The target was a bacterial DUF2958 domain-containing protein: MELLPKDLEEKIPKLYETQNIPSNDKIVYVKYFTPDTNRTWYGVEYSKEDKLFFGYVKGLYPEWGYFSLIELSEIKSPLGLTVERDIHFKPTKFKDIKELNE

The starting binder was a nanobody: QLQLQESGPGLVKPSETLSLTCTVSGGSVSTRNYAWGWIRQPPGKGLEWIGDIVNGRRTNYNPSLENRVTISVDTSKNQFSLKLSSVTAADTAVYYCARKDIYKSLLGEYPVRGQGTLVTVSS

Modelled complex:
């Protein structure tokens, strides 16, 4: 599965472009997940040069931070599954993402 | 080897500002591409990420605390700090300062941490 198609890459703000936008108003463009876990990555900004996202990470504890496209492509879950991109996910404000409002 | 040490008052009155400092030794707070952050553990609860600062420039805060938190760096003292305003009893916790490499942060862990300091919010 292609984790970051070029047409989607072009739509995502560059690193720091949303730094003055409150977290709840940032637009999430991509969602990545491992199928067998609750681990989820929500991408808000992307650097093509560094292959680095800024976004929201739901792992050991939820946090805003960075995650690498290269690291995403190399992850193996406990069951040996790889990271997938949610192809049905549409650009959505952080506050409006229903699974994060529980 | 890199070491982090929390310092600050162990007791803070309700409505006041909690203020902690992390002193960095064996390395530099100015080293690029690290997040320098704060996490806490309230009694009987799991770890909660408070926020961090990256490259002395970008601050990232937990949305639930965002309006009360300031994280800053003092490069001359090789320190970074936390201010949490308007505290209540819910802010009582063990506070840790921590560091992570932004290119190796997929799991949300801070592999380098201080020993932690208990801060009690009490009348």
């Amino acid at each position: 599965m292609e984790l970051l198609p070029k047409d989607l890459e072009e739509k995502i703000p560059k690193l720091y472009e949303t730094q003055n936008i409150p977290s709840n108003d940032k637009i999430v463009y991509v969602k990545y997940f491992t199928p067998d876990t609750n681990r989820t990555w929500y991408g808000v900004e992307y650097s093509k040069e560094d292959k680095l996202f800024f976004g929201y990470v739901k792992g050991l504890y939820p946090e805003w931070g960075y995650f690498s496209l290269i690291e995403l492509s190399e992850i193996k879950s406990p069951l040996g599954l790889t990271v997938e991109r949610d192809i049905h996910f549409k650009p959505t404000k952080f506050k409006d993402i229903k699974e994060l409002n529980e | 080897q890199l070491q982090l040490q929390e310092s600050g008052p162990g007791l803070v009155k309700p409505s006041e500002t909690l203020s902690l400092t992390c002193t960095v030794s064996g390395g530099s707070v100015s080293t690029r591409n690290y997040a320098w952050g704060w996490i806490r553990q309230p009694p009987g609860k799991g770890l909660e990420w408070i926020g961090d600062i990256v490259n002395g420039r970008r601050t990232n805060y937990n949305p639930s605390l965002e309006n009360r938190v300031t994280i800053s760096v003092d490069t001359s003292k090789n320190q970074f700090s936390l201010k949490l305003s308007s505290v209540t009893a819910a802010d009582t916790a063990v506070y840790y300062c921590a560091r992570k490499d932004i290119y190796k942060s997929l799991l949300g862990e801070y592999p380098v941490r201080g020993q932690g300091t208990l801060v009690t919010v009490s009348s």

The site centred on the target's β-strands, where aromatic residues such as Trp41, Phe54, Trp64 and Tyr66 lay among the acidic Glu45 and Glu63. Target loops added Tyr16, Leu60 and Tyr61, and a helix added Glu71. The nanobody met this surface with its CDR2 and CDR3 loops and part of its framework. Numbering runs sequentially along each chain, without an antibody scheme. All structures and binding effects were computed rather than measured, and may be mistaken.

Round 1 changed the binder's Ser105 to Ala in CDR3, removing a hydroxyl that hydrogen-bonded to the backbone of target Tyr66. The mutation was predicted to leave the nanobody about as good a binder as before. Ala105 only grazed Tyr66, so the lost bond had probably contributed little. The starting design remained the running best.

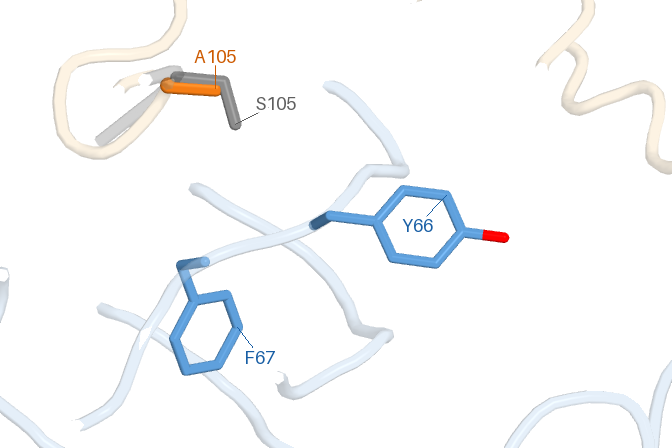
Ser105 to Ala is shown near target Tyr66 and Phe67, with the old side chain gray, the new one orange and the target's residues blue. In every panel, a dashed line is a polar contact in that particular model; the text counts only contacts that most of the models share.

Round 2 combined Arg57 to Tyr in CDR2 with Ile102 to Leu and Leu107 to Trp in CDR3. Arg57 had rested against target Tyr16 and Ile102 against target Tyr66, while Leu107 had brushed target Arg39 and Leu60. As far as predicted binding went, the set was detrimental. The variant could not be placed reliably on the target, so no contacts explained the loss.

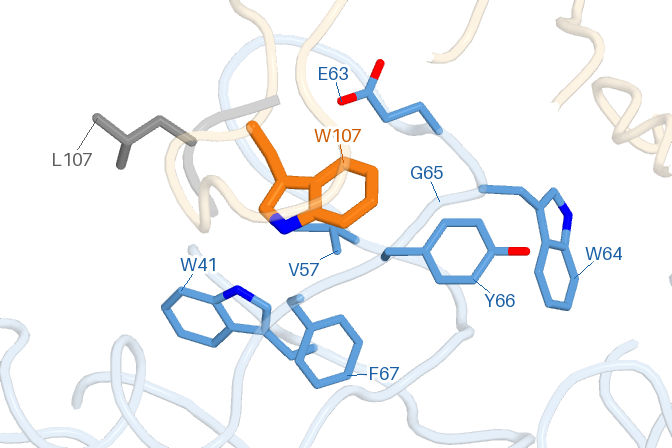
Leu107 to Trp is shown with target Trp41, Val57 and Glu63 through Phe67.

Round 3 changed Tyr103 to Asn, Lys104 to Arg and Gly108 to Tyr, all in CDR3. Tyr103 had lain against target Asp50 and Leu52, hydrogen-bonding to the former. Lys104 had grazed target Glu71, and the Gly108 backbone had bonded to target Tyr61. Had the binder taken on these mutations, the expected result would have been a loss of binding. The complex's geometry was uncertain, and no single mutation could be blamed.

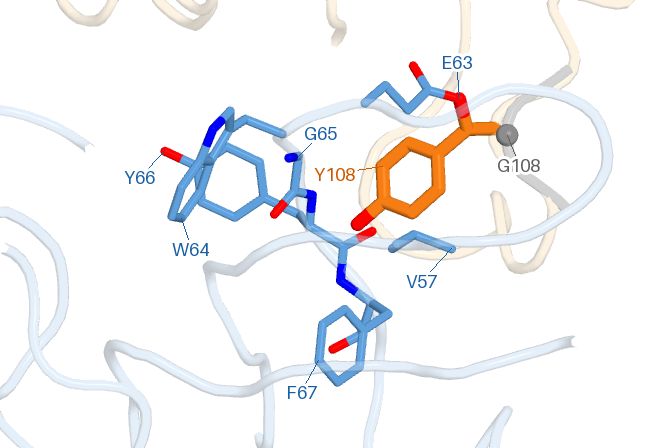
Gly108 to Tyr is shown with target Val57 and Glu63 through Phe67.

Round 4 changed Val54 to Glu in CDR2, where the valine had leaned on target Tyr66. Relative to the running best, the mutation made the modelled interaction much stronger. Glu54 lay against both target Tyr16 and Tyr66 and hydrogen-bonded to each. A carboxylate readily accepts bonds from tyrosine hydroxyls, and bridging this pair probably explained the gain. Binder Arg58 also gained a hydrogen bond to target Tyr66, although binder Leu106 lost its hold on target Trp41, Glu71 and Ile75. Glu54 was carried forward.

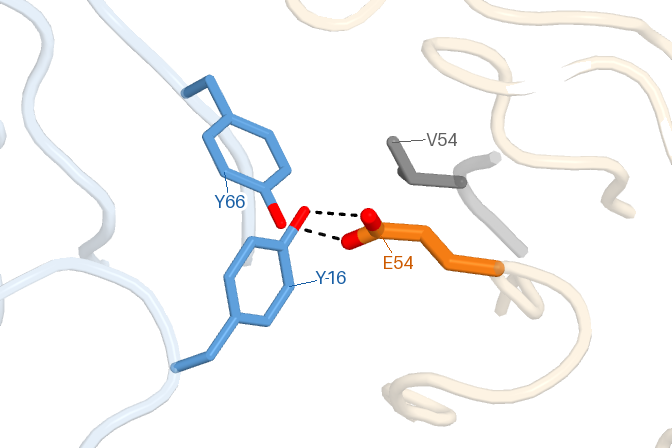
Val54 to Glu is shown with target Tyr16 and Tyr66.

Round 5 changed Lys100 to Arg, Leu106 to Phe and Tyr110 to Ile in CDR3. Lys100 had formed a salt bridge with target Glu63, Leu106 now lacked a steady partner, and Tyr110 had touched target Tyr61 and hydrogen-bonded to Glu63. The predicted effect on affinity was beneficial. Arg100 kept the salt bridge and added a hydrogen bond to target Tyr61, as its broad guanidinium group could allow. Phe106 brushed target Phe67, and Ile110 settled against target Leu60. The credit could not be divided, and all three joined the running best.

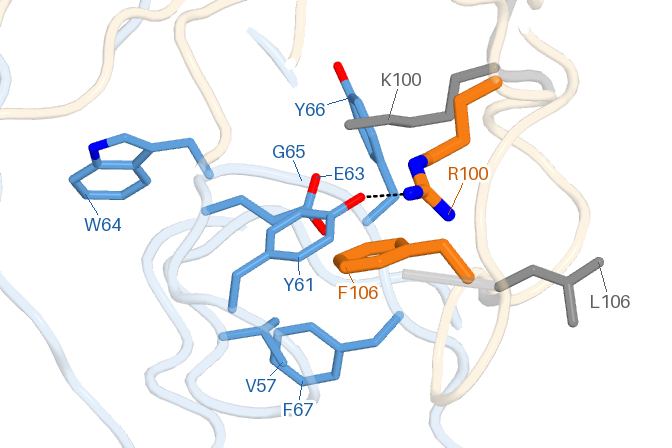
Leu106 to Phe and Lys100 to Arg are shown with target Val57, Tyr61 and Glu63 through Phe67.

Round 6 changed Phe106 to His, replacing a ring in light contact with target Phe67. This left the nanobody a weaker binder in the prediction. Yet His106 hydrogen-bonded to target Trp41 and Glu71, and through its backbone to target Arg39. Elsewhere, binder Glu54, Tyr103 and Leu107 lost close contact with target Tyr16, Asp50 and Trp41, respectively. The new polar bonds may not have repaid that disturbance.

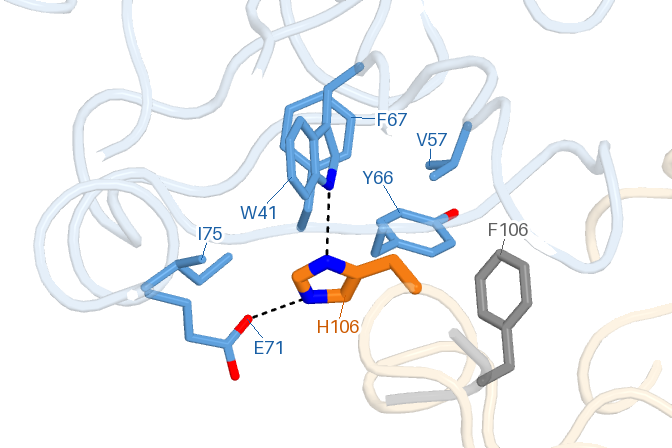
Phe106 to His is shown with target Trp41, Val57, Phe67 and Glu71, the old binder laid onto the new pose.

Round 7 changed Ser105 to His, at a position that now just reached target Glu71. For binding to the target, the mutation was computed to be detrimental. His105 gained a hydrogen bond to target Glu63, so the contacts alone did not explain the loss. Since alanine had been tolerated earlier, the ring's bulk was a possible cause.

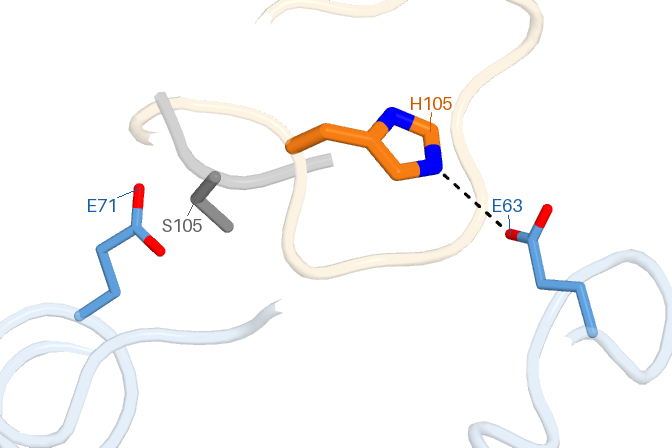
Ser105 to His is shown with target Glu63 and Glu71.

Round 8 combined Asn60 to Thr in CDR2 with Tyr103 to Gly and Phe106 to Arg. Asn60 had rested on target Phe54 and Trp64, Tyr103 on target Asp50 and Leu52, and Phe106 lightly on target Phe67. Had the binder adopted the set, little change in binding would have been expected. Thr60 kept the same neighbours, while Gly103 had no lasting contact. Arg106 formed a salt bridge with target Glu63 and bonded to the target backbone at Trp64 and Tyr66. Gains and losses may have cancelled, and the running best stood.

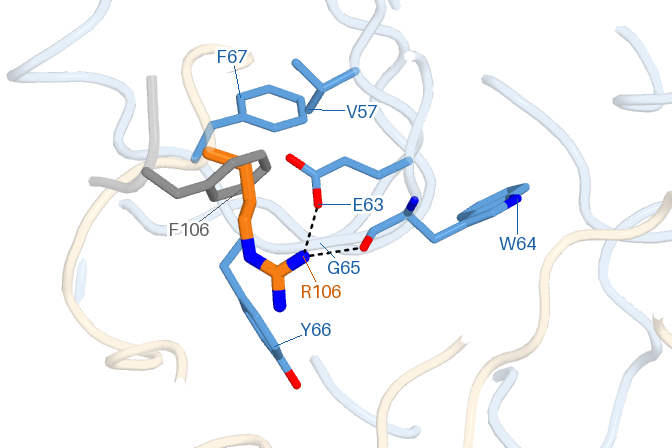
Phe106 to Arg is shown with target Val57 and Glu63 through Phe67.

Round 9 changed Phe106 to Trp, enlarging the ring that skimmed target Phe67. Relative to the running best, this made the predicted interaction weaker. Trp106 lay along target Trp64, Gly65 and Tyr66 and paired its backbone with that of Tyr66. These added contacts offered no explanation for the decline.

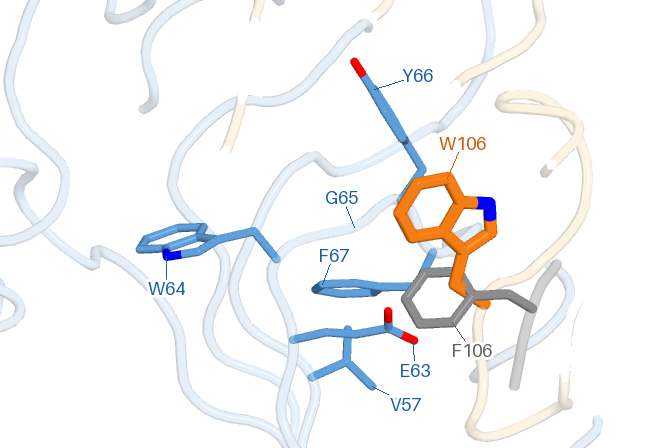
Phe106 to Trp is shown with target Val57 and Glu63 through Phe67.

Round 10 changed Glu54 to Val, Phe106 to Leu and Leu107 to Gly. Glu54 had bridged target Tyr16 and Tyr66, Phe106 had grazed target Phe67, and Leu107 had sat against target Trp41 and Phe67. The expected effect on affinity was detrimental. Val54 touched only Tyr66, Leu106 returned to its starting contacts around target Trp41, and the Gly107 backbone bonded to target Arg39. Given round 4, losing the glutamate's bonds was a plausible cause, although this set did not isolate it.

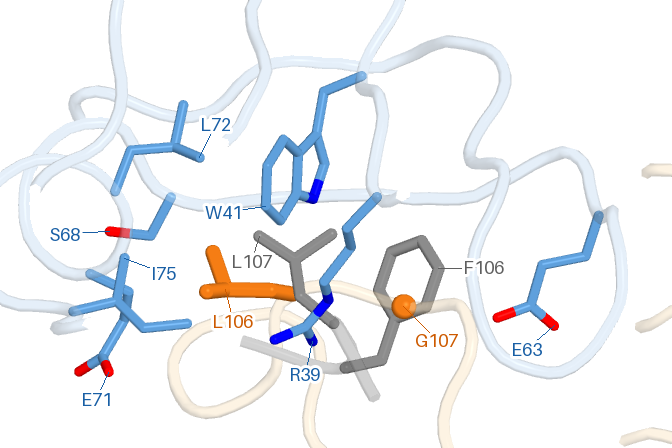
Phe106 to Leu and Leu107 to Gly are shown with target Arg39, Trp41, Glu71, Leu72 and Ile75, the old binder laid onto the new pose.

Round 11 changed Arg58 to Phe, Tyr103 to Val and Leu107 to Ile. Arg58, in CDR2, had lain against target Tyr16 and Phe54, with a salt bridge to target Glu45 and a hydrogen bond to target Tyr66. Tyr103 had touched target Asp50 and Leu52, and Leu107 target Trp41 and Phe67. The mutations were predicted to leave a much weaker binder. No dependable arrangement of the complex emerged, and their effects could not be separated.

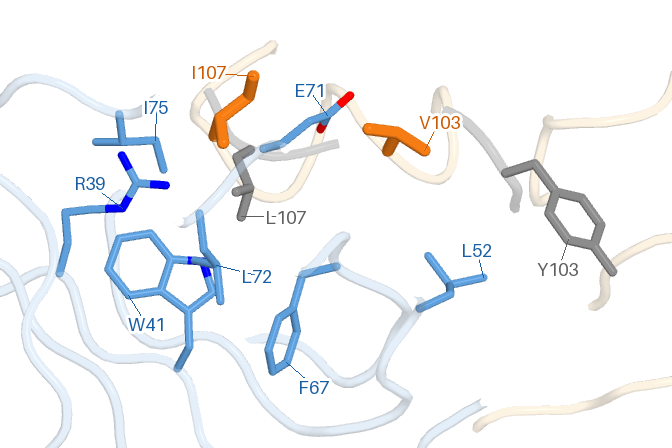
Leu107 to Ile and Tyr103 to Val are shown with target Arg39, Trp41, Leu52, Phe67 and Glu71.

Round 12 made Arg58 to Phe alone, removing a positive charge that paired with target Glu45 but also sat near the like-charged target Lys26. As far as modelled binding went, this was strongly detrimental. The binder's placement was again unresolved. Arginine's salt bridge and hydrogen bond, which a phenyl ring cannot supply, probably outweighed any repulsion from Lys26.

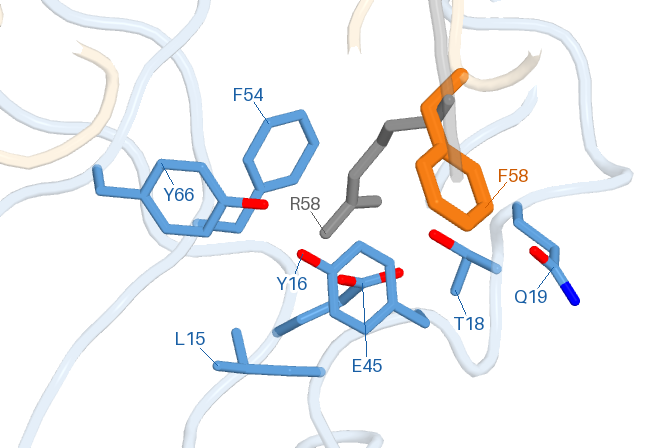
Arg58 to Phe is shown with target Tyr16, Gln19, Glu45, Phe54 and Tyr66.

Round 13 changed Ile102 to Leu, moving the branch point of a side chain that rested on target Tyr66. Had the binder taken this on, the predicted result would have been a large loss of binding. Leu102 still touched Tyr66, but binder Tyr103 and Ile110 no longer sat against target Asp50 and Leu60, respectively. Isoleucine's branching near the backbone may have helped shape CDR3, though these modest shifts hardly explained so large a drop.

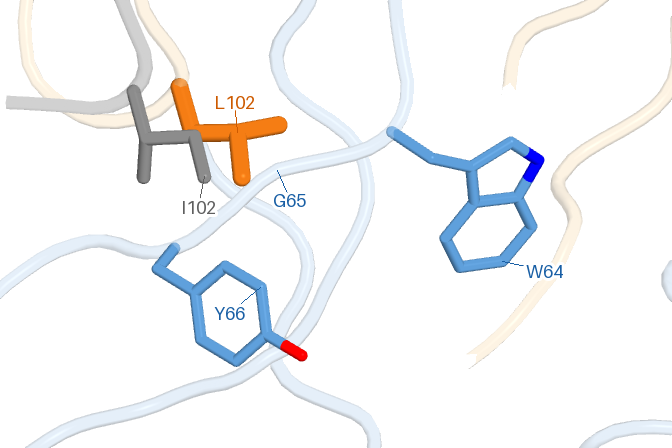
Ile102 to Leu is shown with target Trp64, Gly65 and Tyr66, the old binder laid onto the new pose.

Round 14 changed Ser105 to Leu, replacing the small polar residue at the edge of target Glu71. Relative to the running best, the computed interaction became much weaker. Leu105 found no consistent partner. Together with the alanine and histidine results, this suggested that the position suited a small side chain.

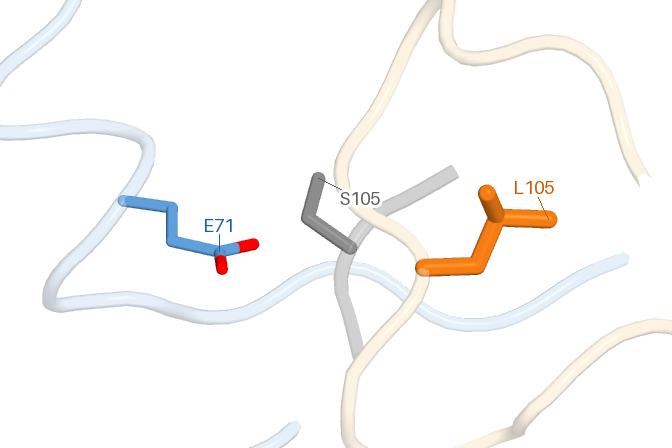
Ser105 to Leu is shown with target Glu71.

Round 15 changed Glu54 to Asp, Ser105 to Arg and Phe106 to Tyr. Glu54 had bonded to target Tyr16 and Tyr66, while Ser105 and Phe106 had skimmed target Glu71 and Phe67, respectively. The predicted effect on affinity was severely detrimental. The shorter Asp54 reached Tyr66 but missed Tyr16. Arg105 formed a salt bridge with target Glu63, and Tyr106 hydrogen-bonded to the same acid. Lost reach at 54 and added bulk at 105 were both plausible causes.

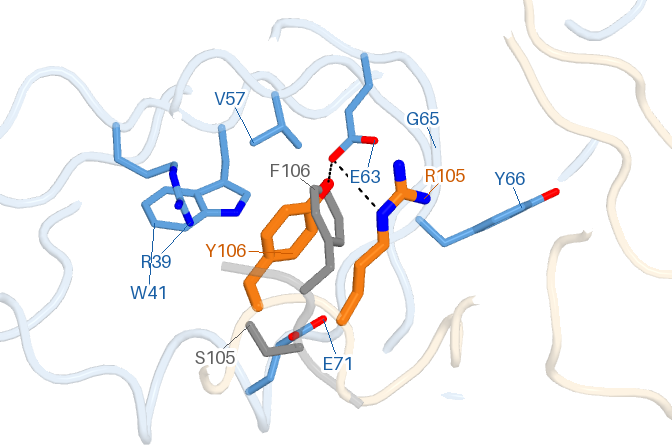
Phe106 to Tyr and Ser105 to Arg are shown with target Trp41, Val57, Glu63 and Glu71, the old binder laid onto the new pose.

Round 16 changed Arg58 to Trp, Arg100 to Phe and Phe106 to Lys. The arginines had formed salt bridges with target Glu45 and Glu63, respectively, and Phe106 had brushed target Phe67. The set was expected to leave a far weaker binder. The new contacts could not be established, but removing both charge pairs may have been costly.

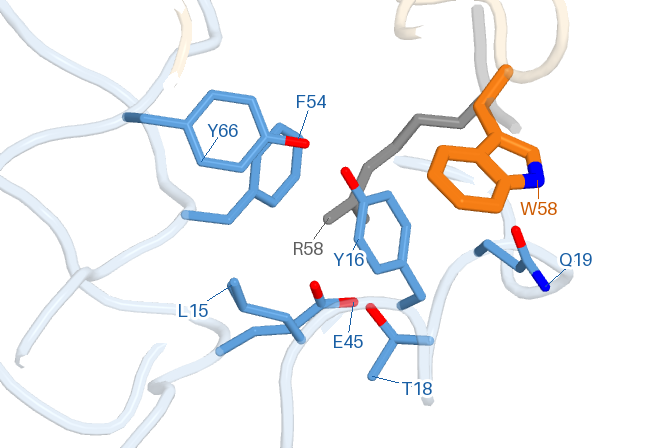
Arg58 to Trp is shown with target Tyr16, Glu45, Phe54 and Tyr66, the variant laid onto the earlier design's pose.

Round 17 made Arg58 to Trp alone, at the position contacting target Tyr16, Glu45, Phe54 and Tyr66. For predicted binding, the mutation was highly detrimental, and the binder's position was again uncertain. As with phenylalanine, an aromatic side chain apparently could not replace arginine's polar interactions, even among aromatic neighbours.

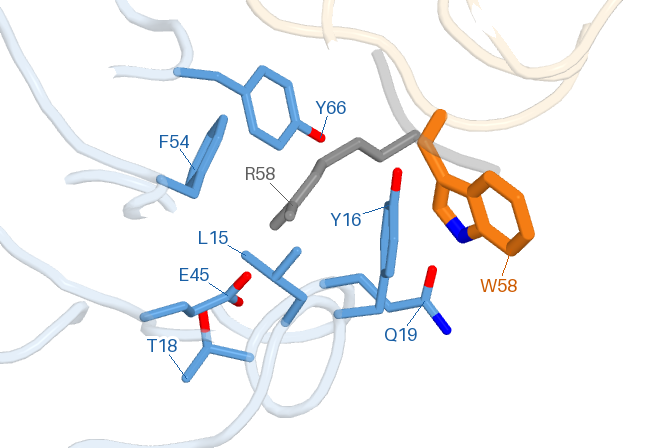
Arg58 to Trp is shown with target Tyr16, Gln19, Glu45 and Phe54, the variant laid onto the earlier design's pose.

Round 18 made Leu107 to Gly alone, removing the side chain that lay against target Trp41 and Phe67. With this mutation, the expected result was an improvement in binding. Gly107 bonded backbone to backbone with target Leu60, which binder Ile110 no longer leaned on. Binder Ser105 now touched target Phe67 and hydrogen-bonded to target Glu71 and the backbone of target Ser68. Glycine's flexibility probably let the loop settle differently, a benefit the accompanying mutations may have masked in round 10. Gly107 was kept.

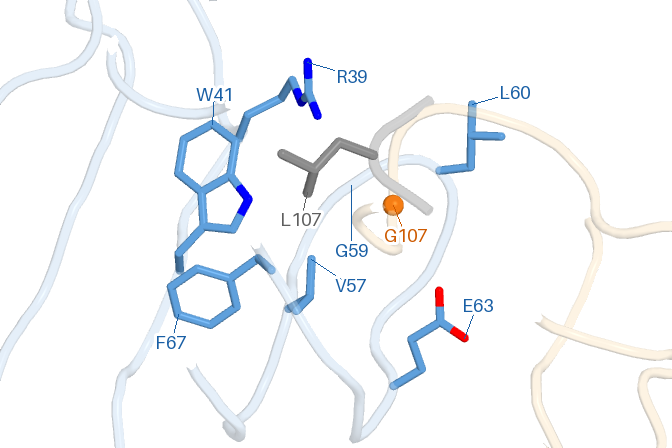
Leu107 to Gly is shown with target Arg39, Trp41, Val57, Leu60 and Phe67.

The best design overall, predicted to bind far better than the start, carried Val54 to Glu, Lys100 to Arg, Leu106 to Phe, Leu107 to Gly and Tyr110 to Ile: QLQLQESGPGLVKPSETLSLTCTVSGGSVSTRNYAWGWIRQPPGKGLEWIGDIENGRRTNYNPSLENRVTISVDTSKNQFSLKLSSVTAADTAVYYCARRDIYKSFGGEIPVRGQGTLVTVSS

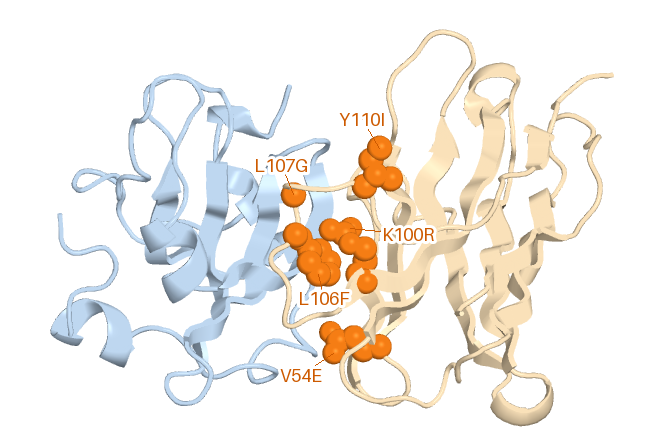
The whole final complex is shown with the target pale blue, the binder pale orange and the side chains that differ from the start as orange spheres.

Against this target, the predictions favored long, charged side chains in CDR2: glutamate at 54 to bridge target Tyr16 and Tyr66, and arginine at 58 to pair with target Glu45. The binder's framework supplied nonpolar contacts that were never varied, notably Trp49 against target Tyr61 and Trp64.

In CDR3, they favored isoleucine at 102 against target Tyr66, a small residue at 105, and glycine at 107 for backbone pairing with target Leu60. They also supported a positive charge at 100 facing target Glu63, though arginine was introduced only as part of a set, as was Ile110. Phenylalanine at 106, which finally lay along target Glu63, Gly65 and Tyr66, fared better than histidine or tryptophan, even though each had added contacts. The clearest things to avoid, by predicted affinity, were aromatic replacements at binder position 58, leucine at 102 and bulky side chains at 105.